Editing an antibody Fv against cytochrome c from Pseudomonadota

Target sequence (residues written without a prefix): MGLRLVMQELGRDMQAVAGAISKEDWAMVAKLAPEIGRHAQPPAMEKMRIIKWVGKDAGQFRALDARVGQAADDMAAAASRGDGAETIRAFADVQQACLACHTQFRKPFVKHFYQRP

Starting Fv (heavy chain H: and light chain L:, each numbered sequentially): VH: EVQLQESGPSLVKPSQTLSLTCSVTGDSNIYPVDSWIRKFPGNKLEYMGYIDNDDYTGYHPSLKSRISITRDTSKNQYYLQLNSVTTEDTATYYCARYNLAYWGQGTSVTVSS VL: DIVLTQSPATLSVTPGDSVSLSCRASQSIYDGLHWYQQKSHESPRLLIKYTNSLFSGIPSRFSGSGSGTDFTLSINSVETEDFGMYFCQQAYNELYTFGGGTKLEIK

The predicted pose of the binder on its target:
């Protein structure tokens, strides 16, 4: 699965979560949150390509990858409890984790591998 | 809600292998990062390493030749193995899950002849 | 290695005082700093994640600020249960490191 398709799937999932939150449908959020974690983290093959590209900065990339996974798990847990306030906080954490990863590595990676001068 | 519990020996002789188990209850996480941390006499904390949901490991460079972290997802457990211990490995050992948000109670390990 | 330097080493205050604890990183870690409290004979307790995100169940008198290399934990109106050790920890690199701690003690 290419990185562009992962980005498209993530966008659809984030829209679905936002909709479910607006309806106070915490069961739907709990169902969607694991899918966001899966889509927000690159597939194993793409992760290996990114790690190879970043070289000495692989430890920073792995920390960002872990941040995304934890934020998704937090959202699933809060939604499963029906805790709307904590679900909203965890959704913001997902967005912050994605932004940090995109800003520090994904955007430069896409530019480096898929956008030529 | 997530609970972690360390278990293992409190006394290990020099040159032996320290083996600890962390048992996790309370929820099934999809993206765990399962860590071991130790606190030396004098309150210095050292992050020893981790294992993630893809079985990738990262180890503190000073421990890399003698540390192993493994897991058994069917038991919701993960393990620390530290080979060739010395008295300098005397510490309180903690397991912690995921950004160090959830910690076990800690287990005191003394390395002494 | 990312070195975290905490200051002061000890801070003596009276309950009701407001305090700030400092953590300085040897390189930029962006927002990747957590704060922990540890009381005698207890495990560390996460207070603040990623600079300023208050962890669930932590009183709102705790707050965090900073970015890059300079970070601050603030406690507004210290309560008696707040005395103990405070550690910062970087989460910018997967091989986390901790500061040496600040002891908050009663004056």
């Amino acid at each position: 699965m290419g990185l562009r398709l992962v980005m498209q799937e993530l966008g659809r999932d984030m829209q679905a979560v936002a909709g479910a939150i607006s309806k106070e449908d915490w069961a739907m959020v709990a169902k969607l949150a694991p899918e966001i974690g899966r889509h927000a983290q690159p597939p194993a093959m793409e992760k290996m390509r990114i790690i190879k590209w970043v070289g000495k900065d692989a430890g920073q990339f792995r920390a960002l990858d872990a941040r995304v996974g934890q934020a998704a798990d937090d959202m699933a847990a809060a939604a499963s409890r029906g805790d709307g306030a904590e679900t909203i906080r965890a959704f913001a954490d997902v967005q912050q984790a994605c932004l940090a990863c995109h800003t520090q590595f994904r955007k430069p990676f896409v530019k480096h591998f898929y956008q030529r001068p | 809600e997530v609970q972690l519990q360390e278990s293992g020996p409190s006394l290990v002789k020099p040159s032996q292998t320290l083996s600890l188990t962390c048992s996790v209850t309370g929820d099934s996480n999809i993206y765990p990062v399962d860590s071991w941390i130790r606190k030396f006499p004098g309150n210095k904390l050292e992050y020893m390493g981790y294992i993630d949901n893809d079985d990738y490991t990262g180890y503190h460079p000073s421990l890399k030749s003698r540390i192993s972290i493994t897991r058994d997802t069917s038991k919701n457990q993960y393990y620390l193995q530290l080979n060739s211990v010395t008295t300098e490995d005397t510490a309180t050992y903690y397991c912690a899950r995921y950004n160090l948000a959830y910690w076990g109670q800690g287990t005191s390990v003394t390395v002494s002849s | 290695d990312i070195v975290l330097t905490q200051s002061p080493a000890t801070l003596s205050v009276t309950p009701g005082d407001s305090v700030s604890l400092s953590c300085r990183a040897s390189q930029s870690i962006y927002d990747g700093l957590h704060w922990y409290q540890q009381k005698s004979h207890e495990s560390p307790r996460l207070l603040i994640k990623y600079t300023n995100s208050l962890f669930s169940g932590i009183p709102s008198r705790f707050s965090g600020s900073g970015s890059g290399t300079d970070f601050t934990l603030s406690i507004n109106s210290v309560e008696t249960e707040d005395f103990g050790m405070y550690f910062c920890q970087q989460a910018y690199n997967e091989l986390y490191t901790f500061g040496g701690g600040t002891k908050l003690e009663i004056k």

All structures and effects here come from computation, and none from experiment.

1. What do H:Y31D and H:Y56Q do to the starting design? Prediction: binding is far weaker. H:Y31 in CDR-H1 hydrogen-bonds to the backbone of P34 and R38 and lies against D73, while H:Y56 in CDR-H2 covers M48 and R62. The variant cannot be placed reliably. An aspartate near D73 may be repelled, but either edit could be responsible. The start remains the running best.

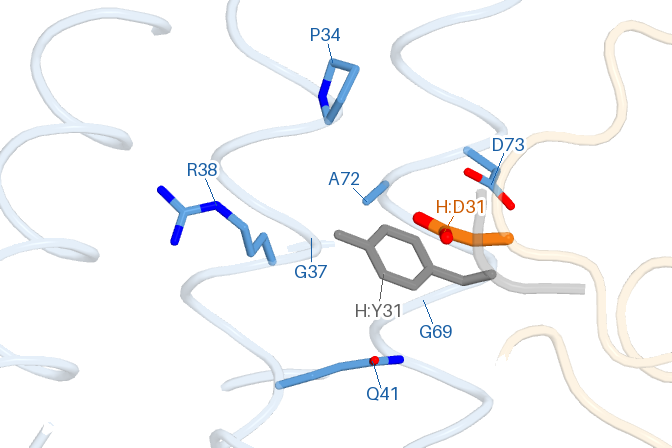
H:Y31D laid onto the earlier pose near P34, R38 and D73, with the old side chain gray, the new one orange and target residues blue. Here and below, any dashes link polar atoms that lie close in one sampled model; only those that persist from model to model count as bonds in the text.

2. What follows from L:D31R in CDR-L1? Prediction: the edit is strongly deleterious and is dropped. The aspartate forms a salt bridge with R67, and with arginine no dependable binding mode emerges. Replacing that attraction with a pair of positive charges is the likely cause.

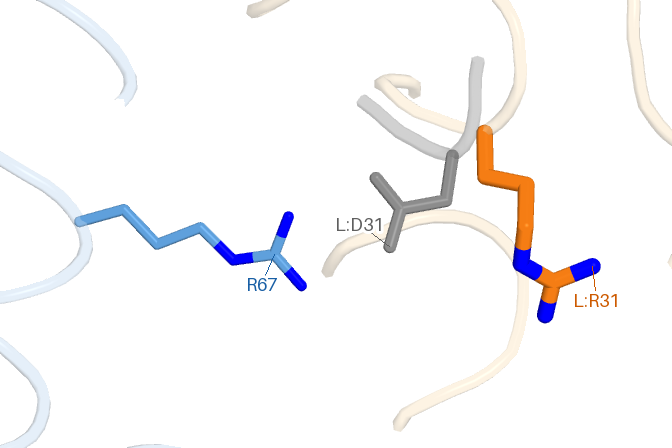
L:D31R laid onto the earlier pose beside R67.

3. How do H:I30L and L:L54V fare together? Prediction: they are neutral, and neither is kept. Like the isoleucine, H:L30 rests against P34 and hydrogen-bonds to D73 through its backbone. In CDR-L2, L:V54 only grazes R89, as the leucine does. These conservative hydrophobic swaps preserve the same contacts.

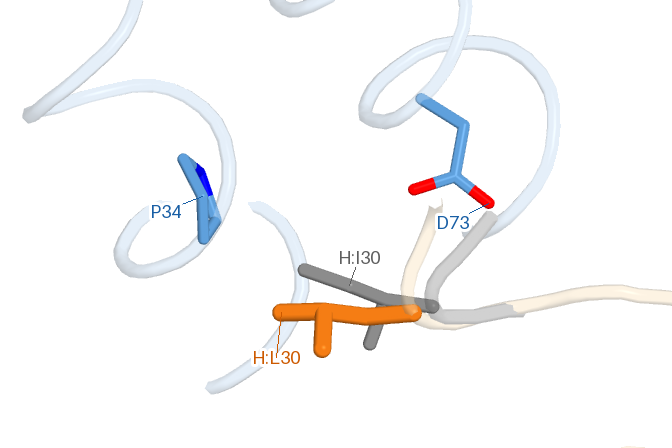
H:I30L with P34 and D73.

4. What is the effect of L:Y92R in CDR-L3? Prediction: it is computed to be highly unfavorable and is set aside. The tyrosine leans on Q60, and the variant has no trustworthy pose. Losing the ring may matter in this particular design, but that modest contact does not explain so large a drop.

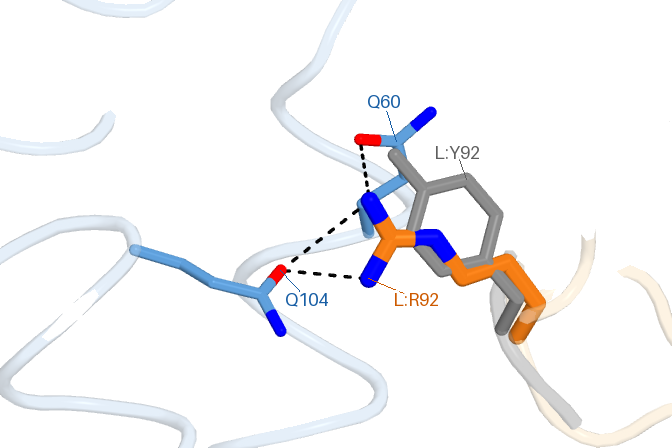
L:Y92R with Q60 and Q104.

5. What happens with H:Y50M and H:Y56L, both in CDR-H2? Prediction: binding is stronger, and this variant becomes the running best. H:M50 just brushes R62, as the tyrosine does. Where H:Y56 lies on M48 and R62, the leucine nestles against K47 and M48 and makes a backbone hydrogen bond to R62. The H:T57 backbone also bonds to R62, and L:Y92 bonds to Q60, although H:D52 now sits near the like-charged D65. Smaller side chains may let the loop settle closer, but the two edits cannot be credited separately.

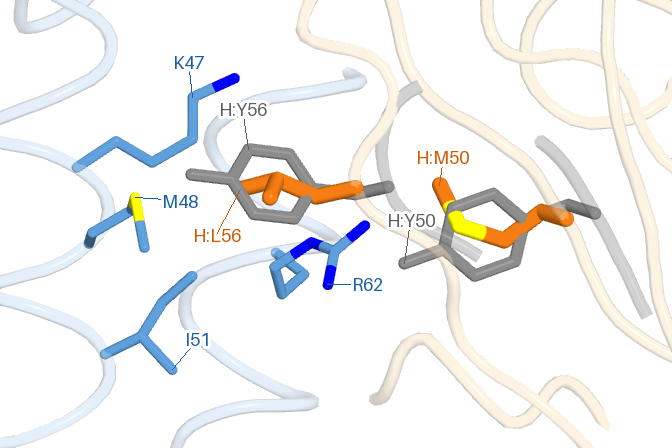
H:Y56L and H:Y50M with K47, M48, I51 and R62.

6. How does L:Y50H in CDR-L2 compare with the running best? Prediction: it is far inferior by the score and is discarded. The tyrosine lies against R67, whereas the histidine variant finds no convincing position on the target. A smaller, more polar ring probably makes a poorer partner for the arginine.

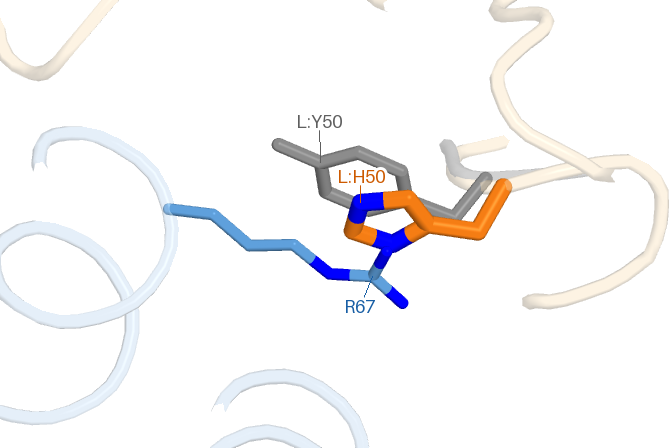
L:Y50H laid onto the earlier pose beside R67.

7. What comes of combining H:N29D, H:Y31W and L:S56D? Prediction: the set is strongly deleterious, so the running best stands. H:N29 skims D73 and L:S56 skims E86, so both new aspartates would lie near acids. Tryptophan also lacks the hydroxyl that presumably bonds H:Y31 to the P34 and R38 backbone. With the variant's placement uncertain, repulsion and poor fit both remain possible.

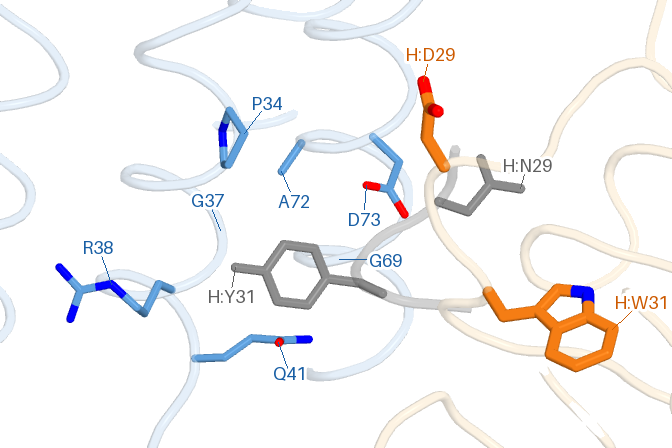
H:Y31W and H:N29D laid onto the earlier pose near P34, R38 and D73.

8. What does L:S53R do in CDR-L2? Prediction: this single edit is beneficial and enters the running best. The serine hardly reaches D93, but the arginine forms a salt bridge with it and lies along R89. The new charge pair apparently outweighs the closeness of two arginines. Elsewhere, R38 gains contact with H:Y31 and a salt bridge with H:D54, which may contribute.

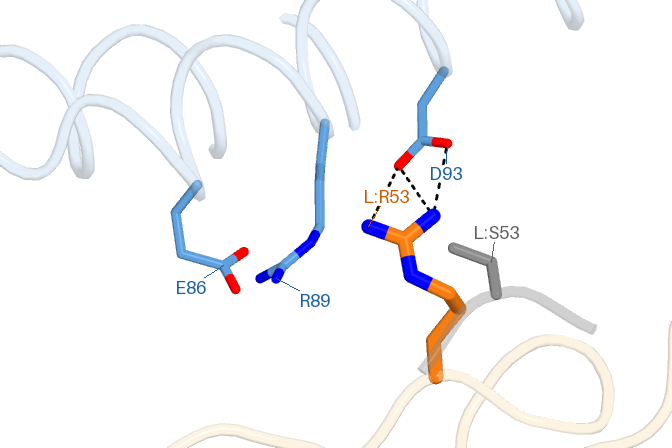
L:S53R with E86, R89 and D93.

9. What results from H:Y31K, H:P32K and L:Y92R together? Prediction: the combination is computed to be favorable, and all three edits are carried forward. H:K31 gives up the tyrosine's broad footprint around P34, R38 and D73, and H:N29 and H:I30 lose their contacts too. In exchange, H:K32 forms a salt bridge with D73, where the proline has no lasting contact. L:R92 keeps the hydrogen bond to Q60. The salt bridge is a plausible source of the gain, though no variant isolates it. Since L:Y92R is unfavorable alone in variant 4, its effect seems to depend on the surrounding design.

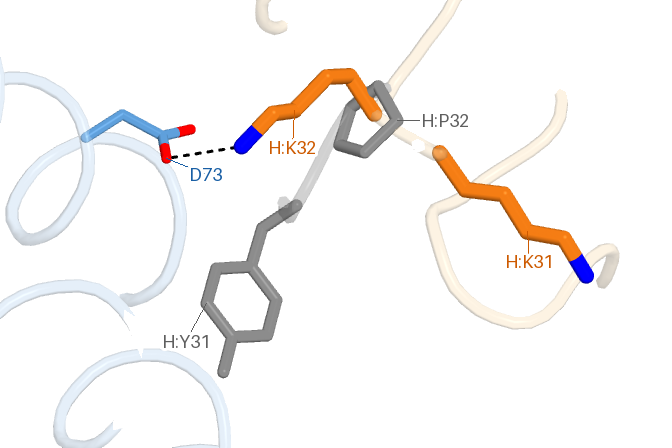
H:Y31K and H:P32K near D73, with the old binder laid onto the new pose.

10. How does the design respond to H:L56F and L:Y50F? Prediction: binding is weaker, and neither edit stays. L:F50 still lies against R67. H:F56 extends the leucine's contact with K47 and M48 to A44 and I51, but R62 loses its backbone bonds to H:56 and H:T57 and its salt bridge with H:D52. L:E94 pairs with R62 instead. The ring may push CDR-H2 out of position, although the missing hydroxyl at L:50 could also count.

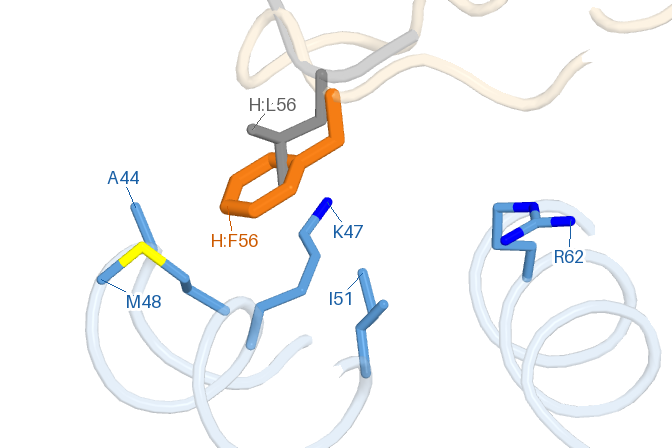
H:L56F with A44, K47, M48, I51 and R62.

11. What about H:D52Q, L:R92T and L:Y96W? Prediction: the variant is far inferior by the score and is not adopted. H:D52 forms salt bridges with K47 and R62, L:R92 bonds to Q60, and L:Y96 in CDR-L3 lightly meets A63 and A66. No reliable complex is modelled after the edits. Neutralizing H:D52 is a reasonable suspect, as are the shorter threonine and the bulkier tryptophan.

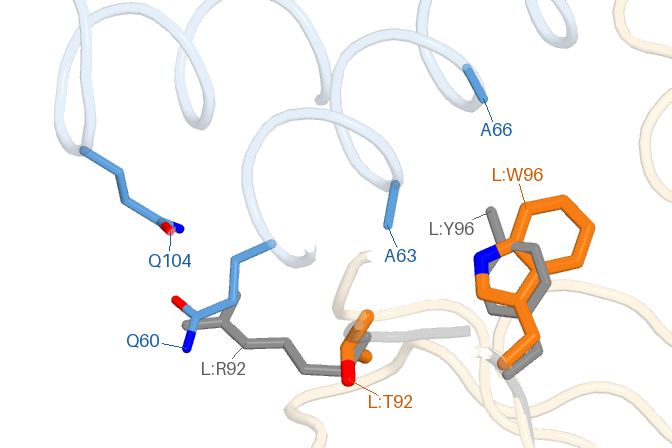
L:R92T and L:Y96W laid onto the earlier pose near Q60, A63, A66 and Q104.

12. Where do H:D52L, H:T57Y and L:Y96F lead? Prediction: binding is much weaker, and the running best is unchanged. Leucine cannot pair with K47 or R62, tyrosine adds bulk where the H:T57 backbone bonds to R62, and L:96 loses its hydroxyl near A63 and A66. The pose is again unresolved. Both variants that remove the H:D52 charge fare badly, which suggests that it matters despite nearby D65, though neither tests it alone.

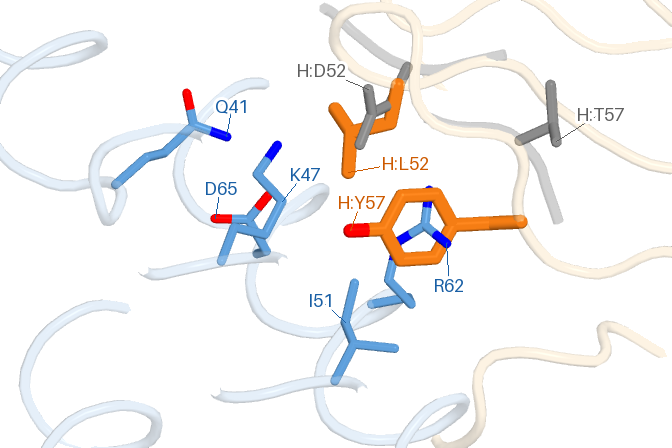
H:D52L and H:T57Y laid onto the earlier pose near K47, R62 and D65.

13. What is the outcome of L:S56G in CDR-L2? Prediction: the edit is neutral and is not retained. The serine makes only glancing contact with R81, and the glycine makes none that persists. This position at the rim seems to contribute little.

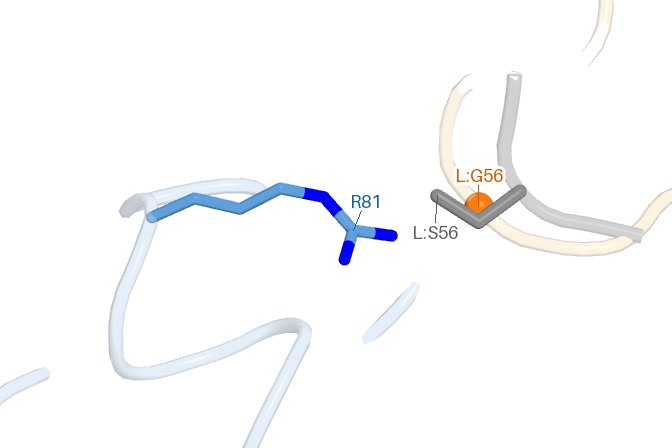
L:S56G with R81.

14. How does H:D54L in CDR-H2 turn out? Prediction: it is computed to be unfavorable, so the aspartate stays. The leucine keeps the contact with A44 and touches K47, but the salt bridge to that lysine is gone. R62 also loses its bonds to H:D52 and the H:L56 backbone, pairing with L:E94 instead. Hydrophobic contact appears to be a poor substitute for charge here.

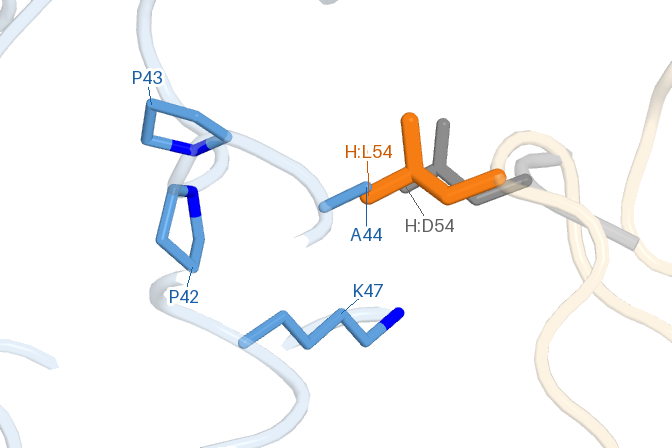
H:D54L with P42, P43, A44 and K47.

15. What do H:L56Y and L:R92F bring? Prediction: binding is weaker, and both edits are left out. The restored tyrosine touches A44, K47 and M48, but the backbone bonds from H:56 and H:T57 to R62 disappear. L:F92 rests on Q60 without the arginine's hydrogen bond. Either loss could matter, though the pattern at H:56 echoes variant 10.

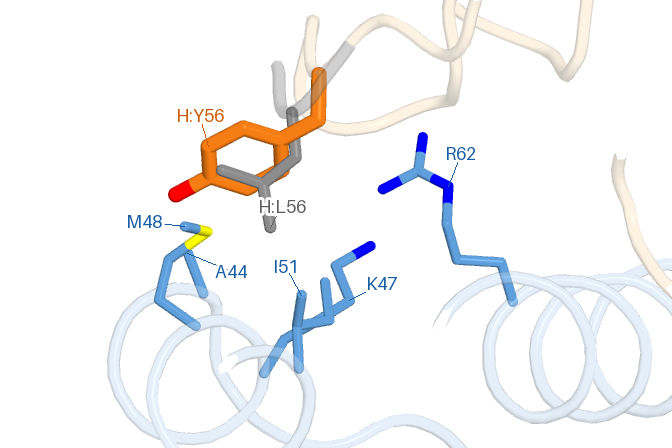
H:L56Y with A44, K47, M48, I51 and R62.

The best design overall is variant 9, which carries H:Y31K, H:P32K, H:Y50M, H:Y56L, L:S53R and L:Y92R. Its interface is modelled with confidence, and its predicted binding is far stronger than that of the start.

Final Fv: VH: EVQLQESGPSLVKPSQTLSLTCSVTGDSNIKKVDSWIRKFPGNKLEYMGMIDNDDLTGYHPSLKSRISITRDTSKNQYYLQLNSVTTEDTATYYCARYNLAYWGQGTSVTVSS VL: DIVLTQSPATLSVTPGDSVSLSCRASQSIYDGLHWYQQKSHESPRLLIKYTNRLFSGIPSRFSGSGSGTDFTLSINSVETEDFGMYFCQQARNELYTFGGGTKLEIK

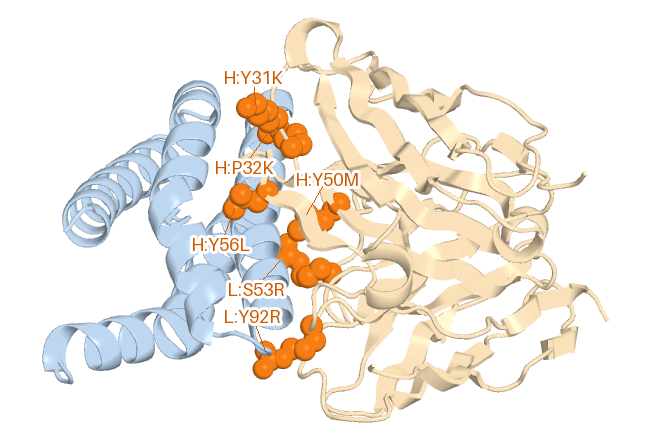
The whole final complex, with the target pale blue, the binder pale orange and side chains that differ from the start as orange spheres.

On this largely helical surface, the predictions favor matched charges: acids at H:52 and H:54 for K47 and R62, an acid at L:31 for R67, and bases at H:32 for D73, L:49 for D74 and L:53 for E86 and D93. Single edits support the choices at H:54, L:31 and L:53, while the others rest on combined edits or modelled contacts.

Around these pairs, the predictions favor leucine at H:56 against K47 and M48, with the CDR-H2 backbone bonded to R62, and tyrosine at L:50 against R67. L:92 appears suited to a side chain that hydrogen-bonds to Q60, though arginine there depends on context. Backbone bonds from H:Y98 to Q70 and from L:E94 to G59 round out the modelled interface.

The predictions argue against a positive charge at L:31, histidine at L:50 and removing the CDR-H2 acids. More tentatively, they disfavor new acids near D73 and aromatic rings at H:56, which touch more of the target but come with lost backbone bonds to R62.